# Nanobody substitutions against Cx9C motif-containing protein 4

The site on mitochondrial Cx9C motif-containing protein 4 from Yarrowia lipolytica mixes hydrophobic side chains with charged and polar ones across helices and loops. A binder has to cover the greasy patches while compensating any polar groups it takes out of water. All structures and binding effects described here are computed, and none is measured.

Target sequence: MAEEEIDYNSQPCHAYACRIQDCLQRSGYNESKCTKLIDELYECCAKFYMSKGEDARSTSCPKPNLLKLKIQQRESKDVDAVLLEFAKK

Starting nanobody (VHH): EVQLVESGGGVVQPGGSLRLSCAASGFVDDPLFSYWYRQAAGIERELIASIARRGSTRYVDSVKGRFTISRDNSENTMYLQMNSLRAEDTGLYYCATLNFTPQTFVRVWGQGTLVTVSS

Computed backbone of the complex, before any changes:
């Protein structure tokens, strides 16, 4: 009972996606001004997949293969080594 | 690639209704967010409504209660129901989506559909 996972209105990582939307709208969709928030979403989504498996889905996360590509593309930033390991699998 | 095509615009009397459609084609999964914007002559394009993939909606105050954004996921189509139209609603209406892509988050635009509200 206390262990039931509900993801209908509390989809994993949705709050991070909303923060990105707000930032992009304020910046005229200047992604470079929202990089930290985007990285936070990627971190949330990677942790979600590492915890639940890569067959799991969240409405706020890219699918695993695209997420791995996005993490790899940001290697020139300070990206957590654990997340880089996720991207290599 | 994703293409968006708006339709449903036209000329309508004040107080009337129109339903705009935004059909998506191409290789897109459900977008993270979908939007309606409008642009009156001489004014910057303004966001008027948004819908998240999970279904939550937002509206600017000037359309709240009169406009309803909705989405049919099985048809890759988004709608804007516009009721109680006013002269100040006249403008070119655009749909847009925010999608994950291999390159970045990409806001994709349609070409627009014209709504004219006049007596």
């Amino acid at each position: 009972m206390a262990e039931e996972e509900i993801d209908y209105n509390s989809q994993p990582c949705h709050a991070y996606a909303c923060r990105i939307q707000d930032c992009l709208q304020r910046s005229g969709y200047n992604e470079s001004k929202c990089t930290k928030l985007i990285d936070e979403l990627y971190e949330c989504c990677a942790k979600f997949y590492m915890s639940k498996g890569e067959d799991a889905r969240s409405t706020s996360c890219p699918k695993p293969n695209l997420l791995k590509l996005k993490i790899q593309q940001r290697e020139s930033k300070d990206v957590d080594a654990v997340l880089l390991e996720f991207a290599k699998k | 690639e994703v293409q968006l095509v708006e339709s449903g615009g036209g000329v309508v009397q004040p107080g009337g209704s129109l339903r705009l459609s935004c059909a998506a084609s191409g290789f897109v999964d459900d977008p993270l967010f979908s939007y309606w914007y409008r642009q009156a002559a001489g004014i910057e394009r303004e966001l008027i409504a948004s819908i998240a993939r999970r279904g939550s909606t937002r509206y600017v105050d000037s359309v709240k209660g009169r406009f309803t954004i909705s989405r049919d996921n099985s048809e890759n189509t988004m709608y804007l129901q516009m009721n109680s139209l006013r002269a100040e609603d006249t403008g070119l209406y655009y749909c847009a989506t925010l999608n994950f892509t291999p390159q970045t988050f990409v806001r994709v635009w349609g070409q627009g559909t014209l709504v004219t509200v006049s007596s």

Numbering runs sequentially along each chain and follows no antibody scheme. Target residues are labelled as such, and all others belong to the nanobody. Each round modifies the working design, the best variant so far.

## Round 1: p.Tyr35Ile

Tyr35 in CDR1 has no assignable partners, because the starting design cannot be placed reliably on the target. With isoleucine, computed binding probably goes down. The placement remains uncertain, so no contact explains the result, and tyrosine stays.

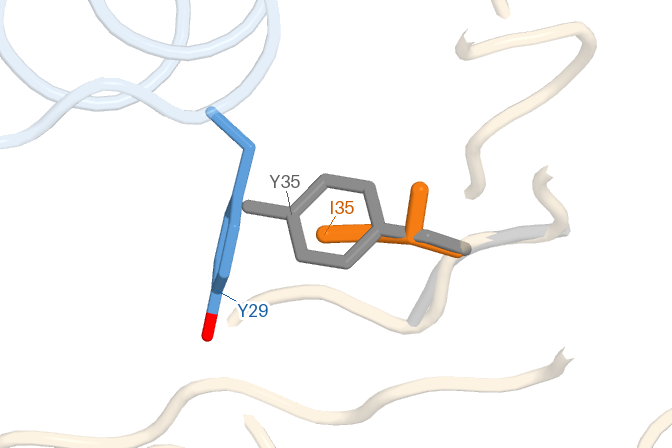
The p.Tyr35Ile substitution near target Tyr29, with the old binder laid onto the new pose, the old side chain gray, the new one orange and the target blue. The close-ups each come from a single predicted structure, whose polar contacts are dashed; the discussion ignores those that don't recur across predictions.

## Round 2: p.Arg54Asn

Arg54 in CDR2 likewise has no defined partners. Asparagine is predicted to stabilize the complex greatly and enters the working design. The nanobody now adopts a clear pose, with Asn54 hydrogen-bonding to target His14 and resting against target His14 and Thr59. A short polar group probably fits where the long cation cannot.

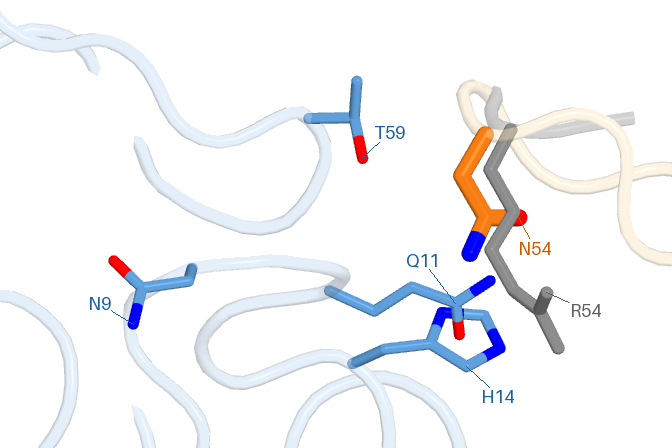
The p.Arg54Asn substitution with target Asn9, Gln11, His14 and Thr59.

## Round 3: p.Arg58Tyr and p.Arg107Gln

Arg58 in CDR2 forms a salt bridge with target Asp22, while Arg107 in CDR3 lies against target Tyr29. Computed binding goes down sharply, and the pair is dropped. Tyr58 finds no lasting partner, Gln107 adds a hydrogen bond to target Tyr29, and Asn54 loses its bond to target His14. Disruption of CDR2 may be responsible, but neither substitution can be blamed alone.

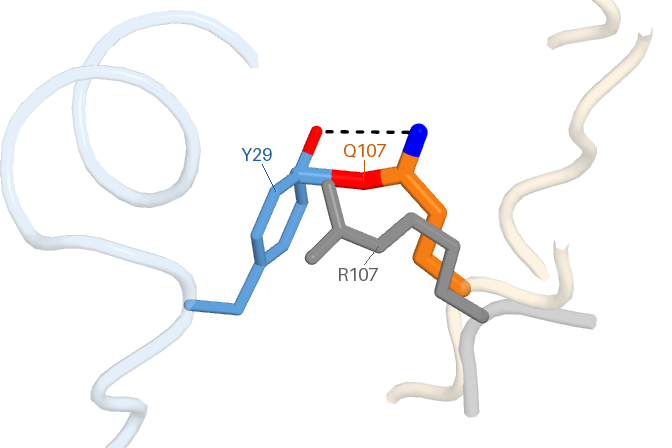
The p.Arg107Gln substitution beside target Tyr29.

## Round 4: p.Pro102Gln and p.Thr104Arg

In CDR3, Pro102 contacts target Leu66 and Leu69, and its backbone hydrogen-bonds to target Lys70 and Gln73. Thr104 touches target Glu31. The pair leaves predicted affinity about the same and is not kept. Gln102 preserves all but the bond to target Gln73, while Arg104 only grazes the surface, suggesting that neither original side chain is essential.

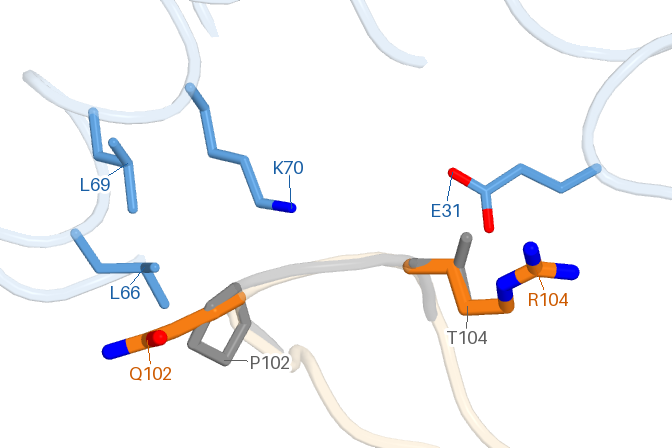
The p.Pro102Gln and p.Thr104Arg substitutions with target Glu31, Leu66, Leu69 and Lys70.

## Round 5: p.Arg58Asn and p.Phe105Leu

Arg58 pairs with target Asp22, and Phe105 in CDR3 sits against target Ile20, Glu31 and Ile38. Together the substitutions are expected to reduce affinity, so both are set aside. Asn58 trades the salt bridge for a hydrogen bond to the backbone of target Met1. Leu105 retains a backbone bond to target Glu31 but packs only against target Ile38. Either loss could contribute.

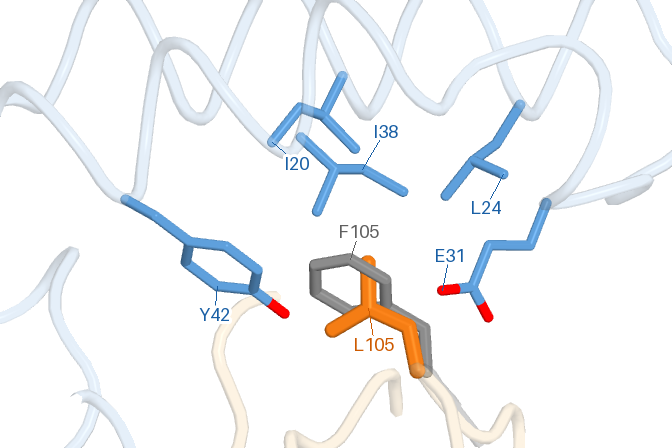
The p.Phe105Leu substitution among target Ile20, Leu24, Glu31, Ile38 and Tyr42.

## Round 6: p.Arg107Val

Arg107 rests on target Tyr29. Valine is predicted to destabilize the complex and is not adopted. It still touches that ring, but packing is lost elsewhere, including Asn54 against target His14 and Phe100 against target Ser60. A longer, more polar side chain may support the overall pose better.

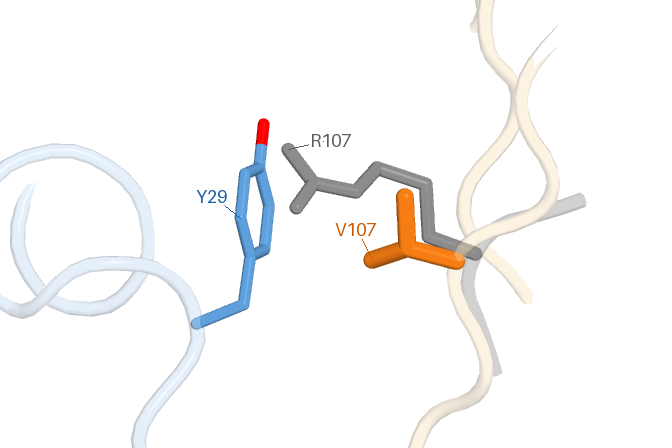
The p.Arg107Val substitution beside target Tyr29.

## Round 7: p.Arg58Asn

Arg58, the partner of target Asp22, now changes alone. Computed binding goes down, and arginine stays. Asn58 makes no persistent contact, so the small amide may offer too little in exchange for arginine. This substitution could also account for the decline in round 5.

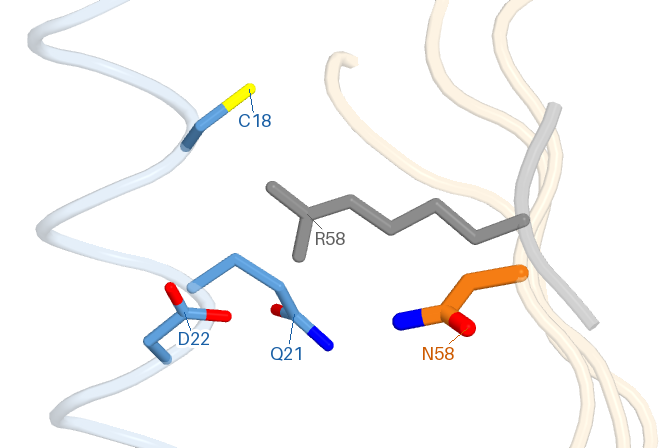
The p.Arg58Asn substitution with target Cys18, Gln21 and Asp22.

## Round 8: p.Asn54Thr

Asn54 hydrogen-bonds to target His14 and touches target Thr59. Threonine is expected to reduce affinity, leaving the working design unchanged. Thr54 lies against target Gln11 and His14 without the hydrogen bond, probably because its hydroxyl cannot reproduce the amide's reach and geometry.

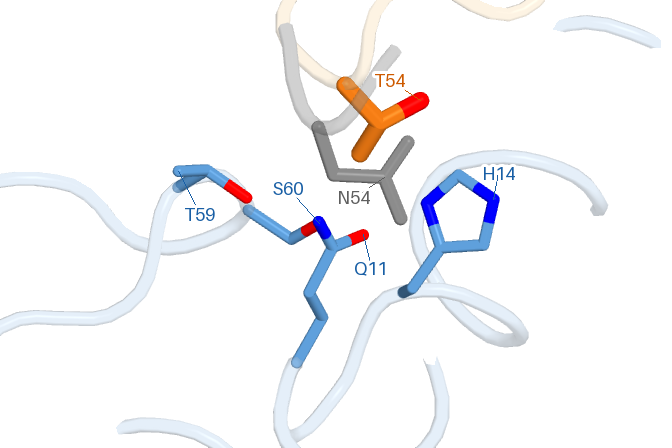
The p.Asn54Thr substitution with target Gln11, His14, Thr59 and Ser60.

## Round 9: p.Thr104Gly and p.Phe105Leu

Thr104 contacts target Glu31, and Phe105 contacts target Ile20, Glu31 and Ile38. Computed binding goes up, and both substitutions join the working design. Gly104 hardly meets the target, while Leu105 keeps the backbone bond to target Glu31 and the packing against target Ile38. Neighbouring backbone bonds to target Lys70 and Gln73 are lost, so contacts do not explain the gain. The loop may be less strained, though neither substitution earns separate credit.

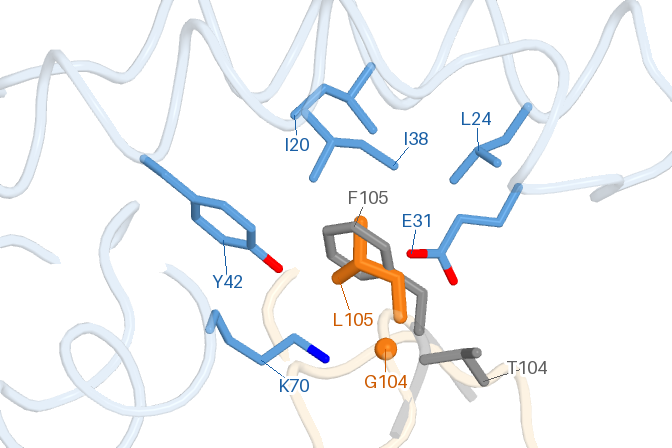
The p.Thr104Gly and p.Phe105Leu substitutions with target Ile20, Glu31, Ile38 and Lys70.

## Round 10: p.Tyr35Trp and p.Leu105His

Tyr35 touches and hydrogen-bonds to target Gln21, and Leu105 engages target Glu31 and Ile38. The pair is predicted to destabilize the complex severely and is discarded. No reliable pose remains. Tryptophan may be too bulky, or histidine too polar for its hydrophobic neighbour, but the effects cannot be separated.

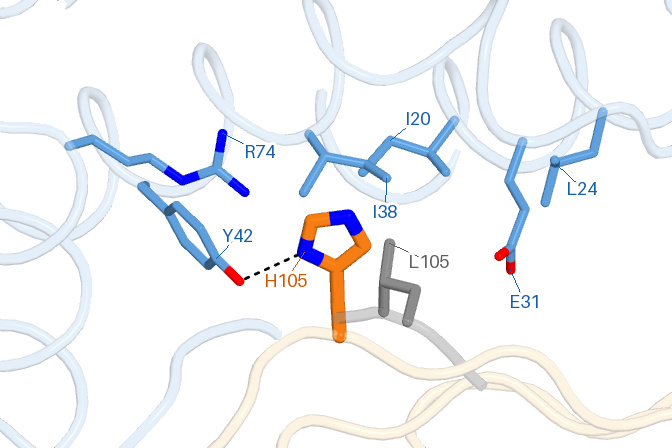
The p.Leu105His substitution with target Ile20, Leu24, Glu31 and Ile38.

## Round 11: p.Pro102Gly

Pro102 lies against target Leu66 and Leu69, with a backbone bond to target Lys70. Computed binding holds about level with glycine, and proline is retained. The packing disappears while the bond survives, suggesting that the ring is dispensable.

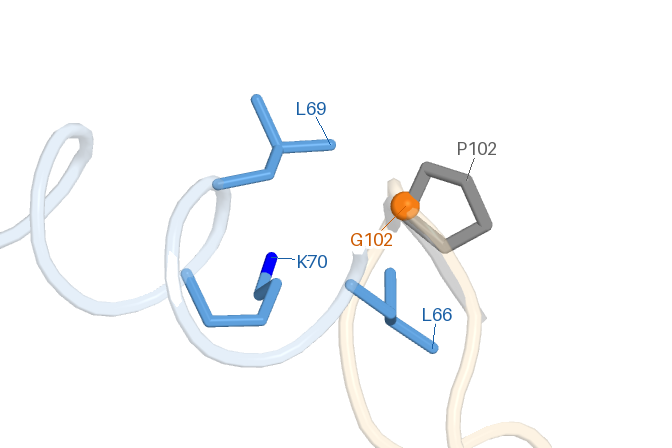
The p.Pro102Gly substitution with target Leu66, Leu69 and Lys70.

## Round 12: p.Arg53Gly and p.Arg107Gln

Arg53 in CDR2 touches target Thr59 and hydrogen-bonds to its backbone, while Arg107 contacts target Tyr29. Expected affinity is essentially unchanged, and the pair is not carried forward. Gly53 only brushes target Thr59, which now bonds to the Asn54 backbone. Gln107 gains a bond to target Tyr29, but Tyr35 loses its bond to target Gln21. These shifts may cancel.

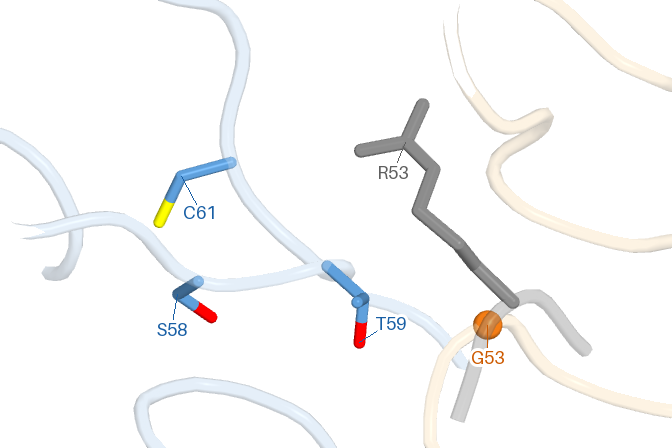
The p.Arg53Gly substitution near target Ser58, Thr59 and Cys61.

## Round 13: p.Arg58Phe

Arg58 still pairs with target Asp22. Phenylalanine leaves the predicted stability about the same and is not kept. Phe58 has no steady partner, but Asn54 and Ser56 gain hydrogen bonds to target Tyr8, which may compensate. The salt bridge appears replaceable in this working design.

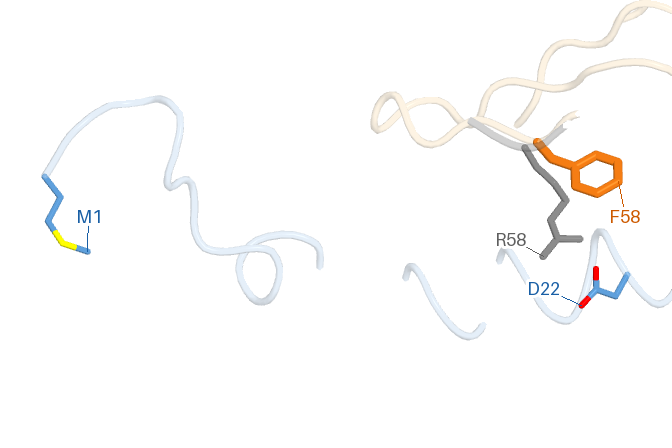
The p.Arg58Phe substitution with target Met1 and Asp22.

## Round 14: p.Arg107Gln

Arg107, which leans on target Tyr29, changes by itself. Computed binding barely moves, so arginine remains. Glutamine keeps the packing and adds a hydrogen bond to the same tyrosine, suggesting that positive charge is unnecessary. This points toward Tyr58 or the combination as the problem in round 3, although the working design has since changed.

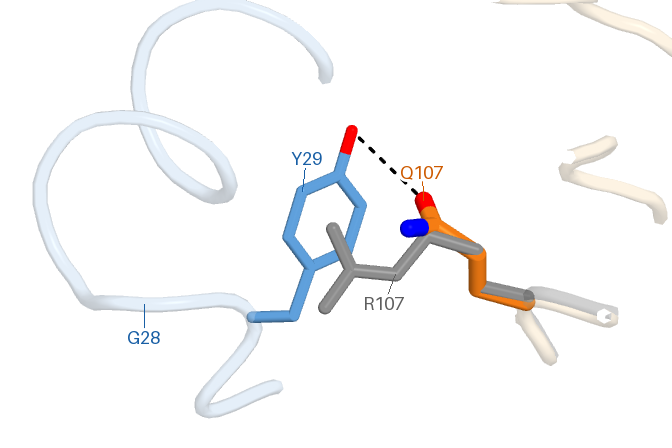
The p.Arg107Gln substitution with target Gly28 and Tyr29.

## Round 15: p.Arg53Gly

Arg53, which touches and hydrogen-bonds to target Thr59, is replaced alone. Glycine is expected to enhance affinity and enters the working design. It scarcely reaches target Thr59, and Asn54 loses both its packing there and a bond to target Gln11. These losses do not explain the gain, which might reflect backbone freedom or the cost of confining an arginine.

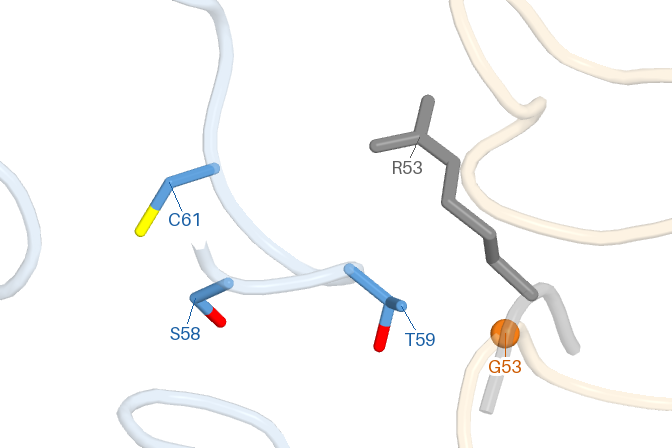
The p.Arg53Gly substitution beside target Ser58, Thr59 and Cys61.

## Round 16: p.Ser56His

Ser56 in CDR2 makes only glancing contact with target His14. Histidine has little effect on predicted affinity, and serine stays. His56 hydrogen-bonds to the backbone of target Glu4 and rests on target Ile6 and Tyr8. Ordering this N-terminal stretch may cost as much as the contacts return.

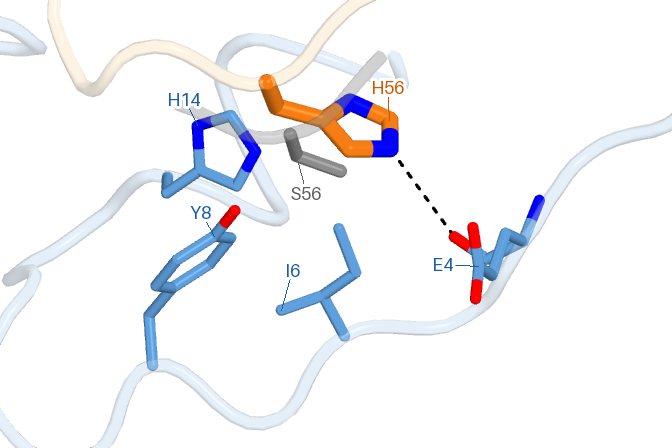
The p.Ser56His substitution with target Glu4, Ile6, Tyr8 and His14.

## Round 17: p.Asn54Asp

Asn54 contacts target Gln11 and His14, hydrogen-bonding to the latter. Computed binding is about the same with aspartate, so asparagine is retained. Asp54 preserves these contacts and adds a backbone bond to target Thr59. Shape and a well-placed acceptor probably matter more here than the difference in charge.

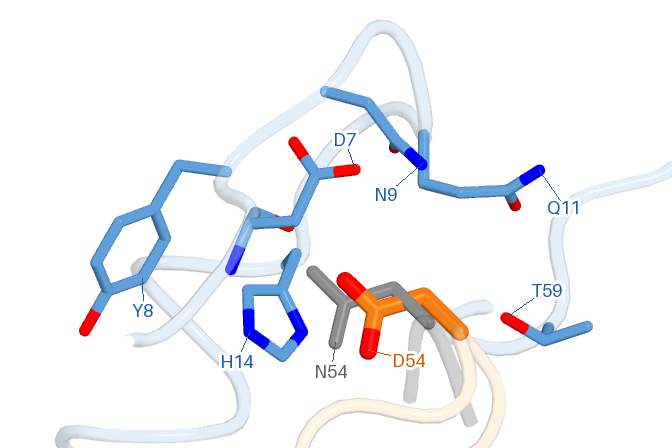
The p.Asn54Asp substitution with target Tyr8, Gln11, His14 and Thr59.

## The resulting design

The best design is that of round 15, carrying p.Arg53Gly, p.Arg54Asn, p.Thr104Gly and p.Phe105Leu. Its computed binding is far above that of the start, and its interface is confidently modelled.

Final sequence: EVQLVESGGGVVQPGGSLRLSCAASGFVDDPLFSYWYRQAAGIERELIASIAGNGSTRYVDSVKGRFTISRDNSENTMYLQMNSLRAEDTGLYYCATLNFTPQGLVRVWGQGTLVTVSS

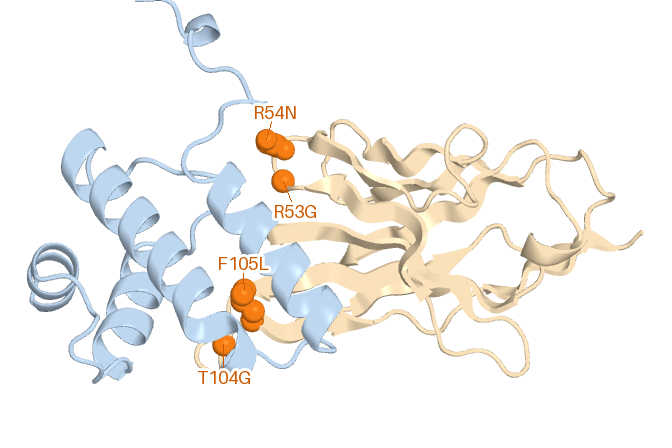
The whole final complex, with the target pale blue, the binder pale orange and side chains that differ from the start as orange spheres.

## What this target wants

In CDR2, the predictions favor asparagine or aspartate at position 54 to hydrogen-bond with target His14, preceded by glycine at 53. Arg58 pairs with target Asp22, although phenylalanine is tolerated there.

In CDR3, they favor Gly104 together with Leu105, which meets target Ile38 and Glu31, and a long polar side chain at 107, arginine or glutamine, against target Tyr29. Position 102 is permissive, with every residue tried there keeping a backbone bond to target Lys70.

Tyr35 is best retained against target Gln21. Other modelled contacts are untested by substitution. Leu32 and Phe33 cover target Ala17, Leu98 meets target Leu24, and Phe100 lies against target Leu41 and Ser60 to Pro62. Asp29 pairs with target Lys63, and framework Tyr37 hydrogen-bonds to target Tyr29.

The predictions disfavor arginine or threonine at 54, asparagine at 58, valine at 107 and probably isoleucine at 35, as well as Trp35 with His105 and Tyr58 with Gln107. They do not reliably reward extra contacts, and in both CDR2 and CDR3 they favor trimming selected side chains while the hydrogen bonds to target His14 and Glu31 stay in place.